# Nanobody substitutions at a ferredoxin subunit interface

The target is the 3-phenylpropionate/cinnamic acid dioxygenase ferredoxin subunit.

Target sequence: MADHIICRTDEIAEGAARRVEIGGRVIAIFNLGHRFAAITNRCPHEGAELCHGKVAAFISADGPGDYRTEDEKIMVRCPWHGWEFDLANGRSYCDPNRMRVKTFDVEVKPGETLAEGPYQAEIFEVRTEDDYVVLSI

Starting nanobody, numbered sequentially along the chain: QVQLQESGGGLVQAGGSLRLSCVASGRISDDSSTVWFRQAPGKERKFVAAIRLGEPDYAESVKGRFTISRDNAKNTVHLQMNSLKPEDTAVYYCHSKDFERYREYWGKGTQVTVSS

Co-folded model of the target and the binder:
Amino acid sequence: MADHIICRTDEIAEGAARRVEIGGRVIAIFNLGHRFAAITNRCPHEGAELCHGKVAAFISADGPGDYRTEDEKIMVRCPWHGWEFDLANGRSYCDPNRMRVKTFDVEVKPGETLAEGPYQAEIFEVRTEDDYVVLSI
Amino acid sequence: QVQLQESGGGLVQAGGSLRLSCVASGRISDDSSTVWFRQAPGKERKFVAAIRLGEPDYAESVKGRFTISRDNAKNTVHLQMNSLKPEDTAVYYCHSKDFERYREYWGKGTQVTVSS
């Protein structure tokens, strides 16, 4: 598993996604506000790019008839046929054991940590005052 | 606040048909996903059918027997259930996700009982 410095956090607007290609994998990285999520950028149904999907956070009952229980789930909906995937675990809403996408660890790390560490081999300059999106593959 | 209400359940003999309706009490956006689940006593909830962006999708156990459709003018999703089997016996719930309002809603369920 290797860590990749992708960009500054402010290069992906809140609610937006970025497509990245690393080691032959195409990955969608989503800015969810207080955190980021990363998934394979390919809907397993027919291959649509999930970085173009609509993202929504849902506050809902946790099951049938229980509207008092709220469990926030952040979903991306495939733009072609509407398959919905949970950005935390990659499982589809309707068929979670069969239809899912791979998730990847993604973190925000301060530039000061990265400037001191093994990330110095990256192509671009890391500034200590900035925060960066770091993808682990 | 939107509420979902299922109707059309009941007792039917094997081979019979029922038509379930899921009616929303308020406006749900045109791009909402609506899914039917079912739950038999002591079993976990299972996917039955969905309509997403106008596209129907079905669990393998119901393909060819069940048909999901949406009537946007009436805020209603239907599940036509044909060739019913005793294993279709369950409480059927509709569930809707509204991607414009960031809300999801469960109905209270309707009982379907298929006798041999």

All structures and binding changes here are computed predictions, not laboratory measurements.

## CDR3 and the strands around target F58

The first variant makes two CDR3 substitutions in the starting binder, F99L and E104D. F99 lies against target K54, A56, F58, R77 and E84, while E104 touches target F58 and hydrogen-bonds to S60. Once both are in the sequence, predicted affinity is far lower. No reliable pose emerges, so the new contacts are unknown, though the smaller side chains may fail to span this surface. The starting design remains the template, the best design so far and the base for the next variant.

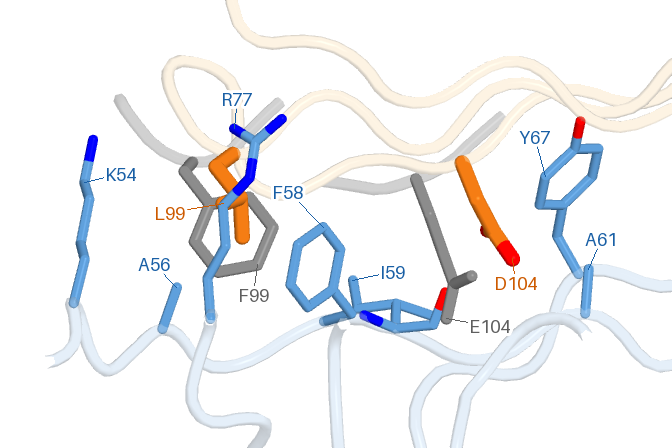
F99L and E104D near target K54, F58 and R77, with old side chains in gray, new ones in orange and target residues in blue. Each close-up shows one of several predicted models, with close polar atoms joined by dashes; the text goes by what most predictions agree on, which may be fewer bonds.

Next come R52K in CDR2 and K97L in CDR3. R52 rests on target G82, W83 and C94, and K97 touches target F58 and Y93 while forming a salt bridge with E84. With both applied, predicted binding is enhanced, and this variant becomes the template. L97 keeps the aromatic contacts, and K52 takes over the salt bridge to target E84. Leucine plausibly suits the two rings better than a charged lysine does, although neither substitution is tested alone.

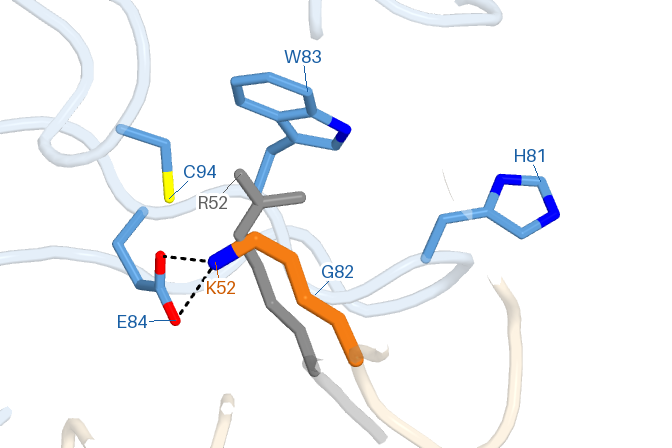
R52K beside target G82, W83, E84 and C94.

L53K and L97G replace two binder leucines, the first touching target G82 from CDR2 and the second touching target F58, E84 and Y93. Against the template, the pair is predicted to bind far more weakly. The binder has no dependable placement, but glycine would likely leave a gap beside the target's rings, and K53 might be repelled by target R77.

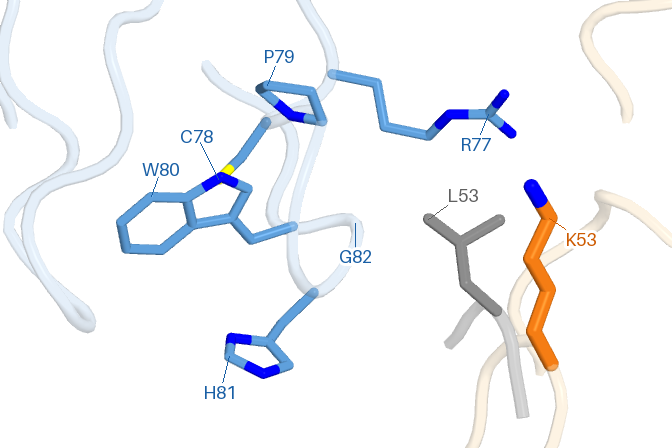
L53K laid onto the earlier design's pose, near target R77, P79, H81 and G82.

F99Q and E104L both alter CDR3. F99 covers the patch around target F58 and R77, while E104 now hydrogen-bonds to target S60 and Y93 and pairs with K73. Once these substitutions are in place, affinity is expected to be lower. Q99 retains only target F58 and R77. L104 lies against target F58, K73 and Y93 and makes backbone hydrogen bonds with I59 and A61, which apparently cannot offset the lost ring and salt bridge.

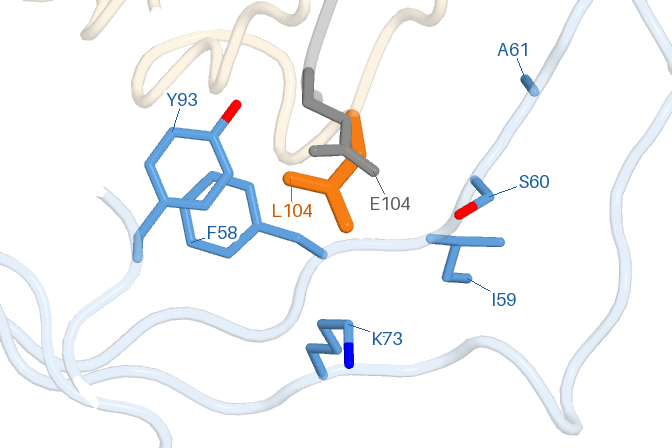
E104L among target F58, I59, S60, A61, K73 and Y93.

D31E lengthens a CDR1 acid that pairs with target R77, and L97F enlarges the residue touching target F58, E84 and Y93. With the two applied, modelled binding is reduced. E31 keeps R77 and adds a salt bridge to target K54, while F97 reaches target M75 but leaves Y93. The rigid ring may fit less well than leucine, though binder D57 also loses its hydrogen bond to target W83.

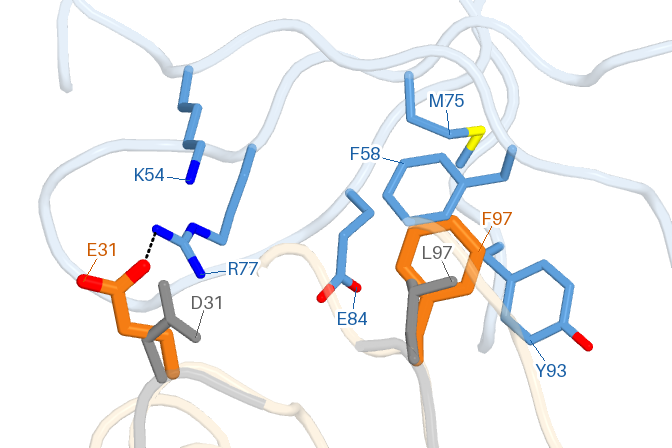
L97F and D31E with target K54, F58, M75, R77 and Y93.

## The loops around target W83 and E84

D57Y changes a CDR2 residue that hydrogen-bonds to target W83, and Y102K changes a CDR3 residue resting on target A56. Compared with the template, predicted binding is stronger, and both substitutions are carried forward. Y57 lies against target H45 and W83, K102 only grazes the surface, and binder F99 extends its contacts to target V55, M75 and V76. Aromatic packing at 57 and a better seated F99 are both possible reasons.

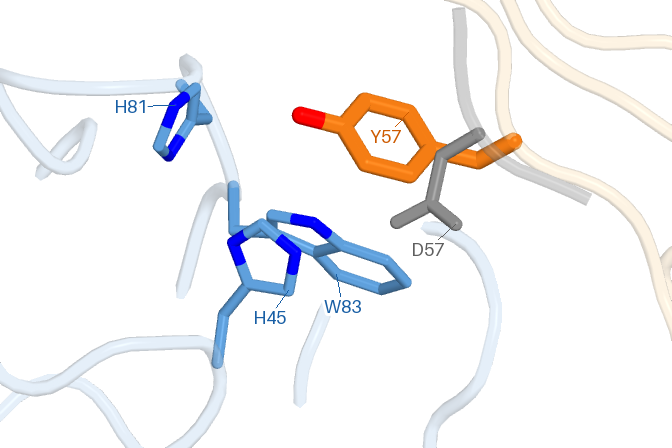
D57Y beside target H45, H81 and W83.

S33R replaces a CDR1 serine that hydrogen-bonds to target E84, and Y105L replaces a CDR3 residue that skims target A61. Once the pair is introduced, computed affinity is much lower. R33 touches target G82 instead of E84, binder K52 loses its salt bridge to E84, and L105 stays peripheral. Arginine is probably too bulky for the polar network around that target acid, despite its complementary charge.

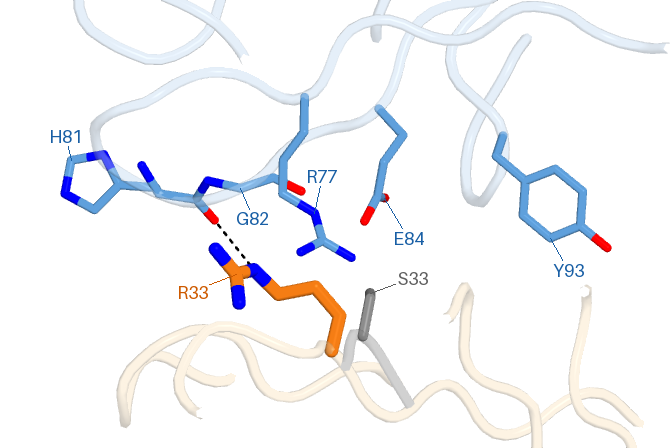
S33R near target R77, G82 and E84.

L97I and F99P alter the CDR3 residues that together cover target F58, E84, Y93 and the adjoining strands. With these applied, binding is predicted to be greatly reduced, and no trustworthy pose is found. Proline removes the broad aromatic face and restricts the backbone, while isoleucine branches closer to the main chain than leucine. Either could distort the loop.

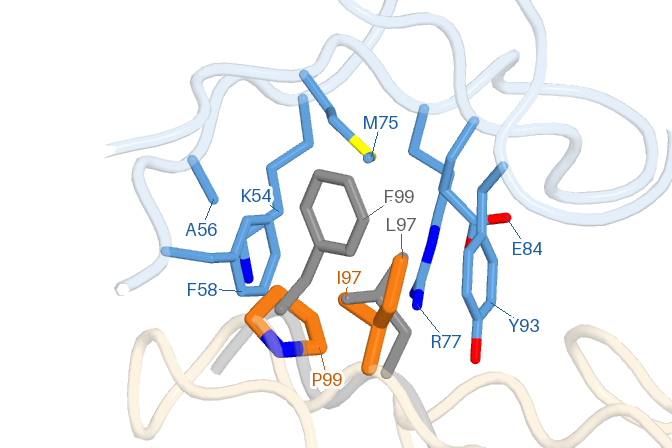
F99P and L97I with target K54, F58, M75, R77, E84 and Y93.

K52R restores the original arginine, alongside L97M. K52 touches target G82 and W83 and pairs with E84, while L97 contacts target F58, E84 and Y93. Relative to the template, modelled binding is weaker. R52 keeps the salt bridge and hydrogen-bonds to the backbone of target G82, and M97 adds target M75. Binder L53 loses its contact with G82, but otherwise the contacts do little to explain the decline.

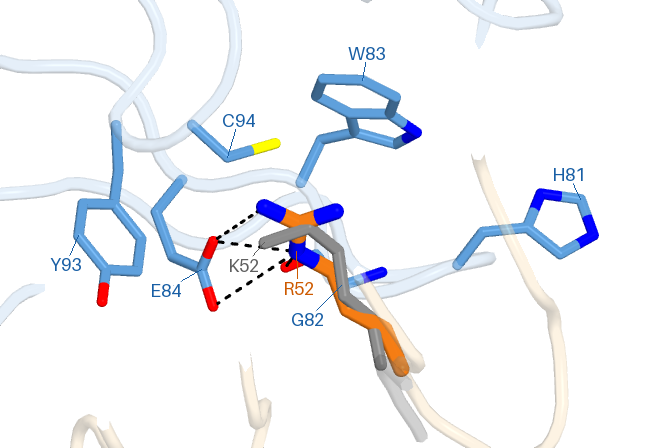
K52R near target G82, W83 and E84.

Y57S removes the ring lying on target H45 and W83, while S96F enlarges a CDR3 residue that only brushes target Y93. Once both are in the sequence, predicted affinity is about the same, and the template is kept. S57 hardly reaches W83, and F96 makes no lasting target contact. Binder framework residue F47 picks up W83, which may compensate, or the ring at 57 may simply be dispensable.

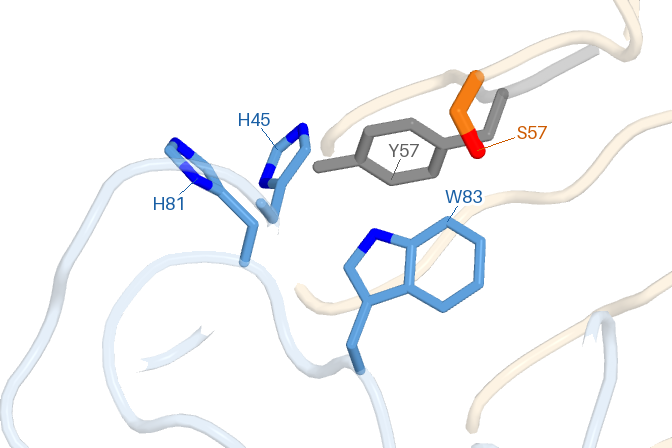
Y57S beside target H45, H81 and W83.

## The surface between target G82 and Y93

K52R is now paired with R103A in CDR3. K52 holds the salt bridge to target E84, whereas R103 makes only glancing contact with target F58. With this pair applied, binding is expected to be reduced. R52 keeps the salt bridge, and A103 remains marginal. As in the variant with L97M, R52 bonds to the backbone of target G82 while binder L53 loses that residue. This arrangement may be unfavorable, but an effect of R103A cannot be excluded.

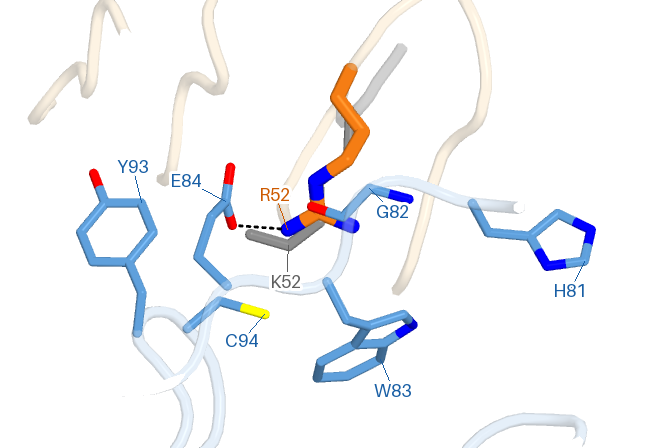
K52R with target H81, G82, W83 and E84.

Another variant combines V35Y in CDR1 with K52R. V35 touches target Y93 and C94, and K52 contacts target G82, W83 and E84. Set against the template, the pair gives stronger predicted binding, and this variant becomes the new template. Y35 keeps valine's contacts and also packs against and hydrogen-bonds to target E84. R52 retains the salt bridge, and this time binder L53 stays on G82. Tyrosine seems suited to a site that is part aromatic and part acidic, although its effect is not separated from that of R52.

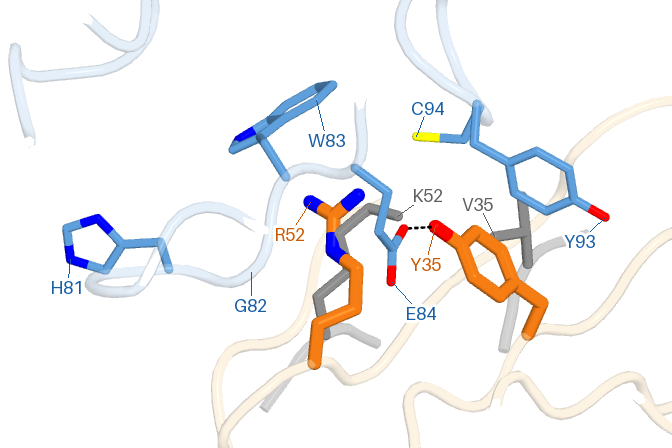
K52R and V35Y among target G82, W83, E84, Y93 and C94.

R52F and R103S replace two binder arginines, one paired with target E84 and lying on G82 and W83, the other just brushing target F58. Once they are in place, modelled affinity is far lower. F52 touches target G82, W83 and C94 but cannot form the salt bridge, and binder S33 and L53 lose their hold on target R77. This suggests that packing alone is insufficient at 52.

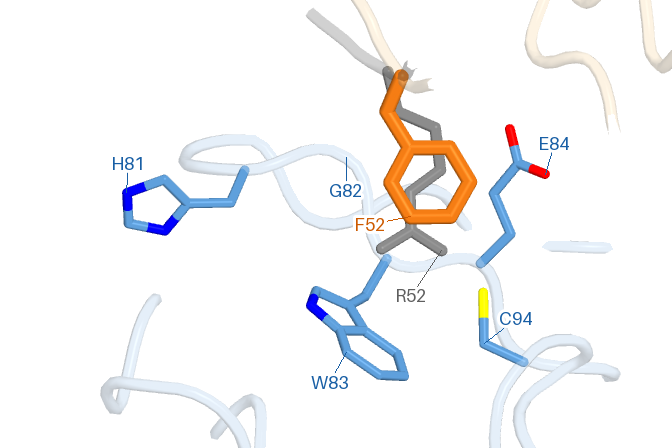
R52F beside target G82, W83, E84 and C94.

R52G, again with R103S, removes the side chain that meets target G82, W83 and E84. With both applied, computed binding is sharply reduced. G52 has no stable target contact, and binder Y35 no longer packs against target E84. Losing the positive charge beside E84 is a likely cause, though R103S, shared with the preceding variant, could contribute to both results.

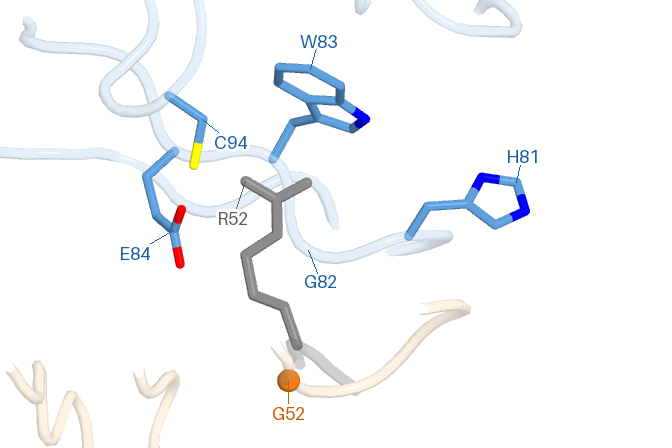
R52G near target G82, W83 and E84.

Y35G and L97G strip away the binder tyrosine that contacts target E84, Y93 and C94 and the leucine that now contacts target F58, M75 and Y93. Versus the template, predicted binding is far weaker. No reliable pose remains, presumably because much of the packing around target Y93 is gone, and the glycines may also loosen the binder's fold.

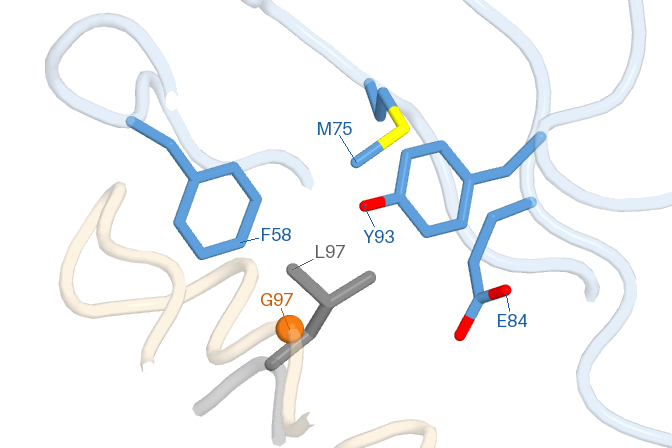
L97G laid onto the earlier design's pose, with target F58, M75, E84 and Y93.

## The whole interface

The best design carries V35Y, D57Y, K97L and Y102K, with position 52 back at its original arginine. It is predicted to bind far better than the starting design, and its interface is modelled with confidence.

Best design: QVQLQESGGGLVQAGGSLRLSCVASGRISDDSSTYWFRQAPGKERKFVAAIRLGEPYYAESVKGRFTISRDNAKNTVHLQMNSLKPEDTAVYYCHSLDFERKREYWGKGTQVTVSS

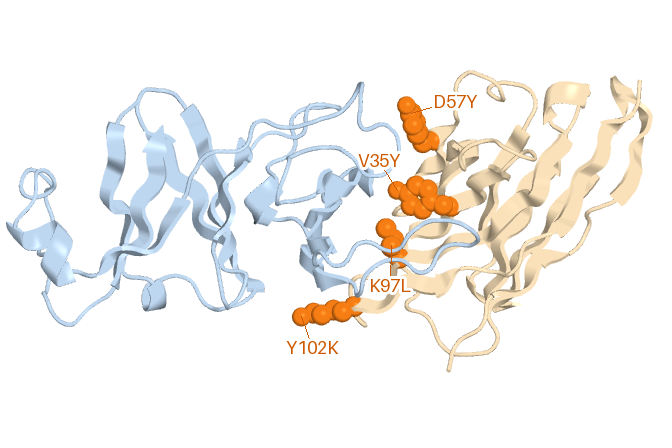
The whole final complex, with the target in pale blue, the binder in pale orange and the side chains that differ from the start as orange spheres.

The predictions favor a binder that covers target F58, M75 and Y93 with well-fitted hydrophobic side chains: leucine at 97 and phenylalanine at 99. They also favor surrounding target E84 with polar partners, namely a small hydrogen-bonding serine at binder position 33, tyrosine at 35 and a positive charge at 52. Around this core, binder acids D31, E100 and E104 meet the target's basic K54, R77 and K73. Binder position 57 appears more tolerant.

Because every substitution is tested in a pair, these preferences are inferences. The predictions argue against glycine at binder positions 35, 52 or 97, a bulky residue at 33, an uncharged one at 52, and loss of the ring at 99. Even other hydrophobic residues at 97 appear only in variants predicted to bind more weakly than their leucine templates.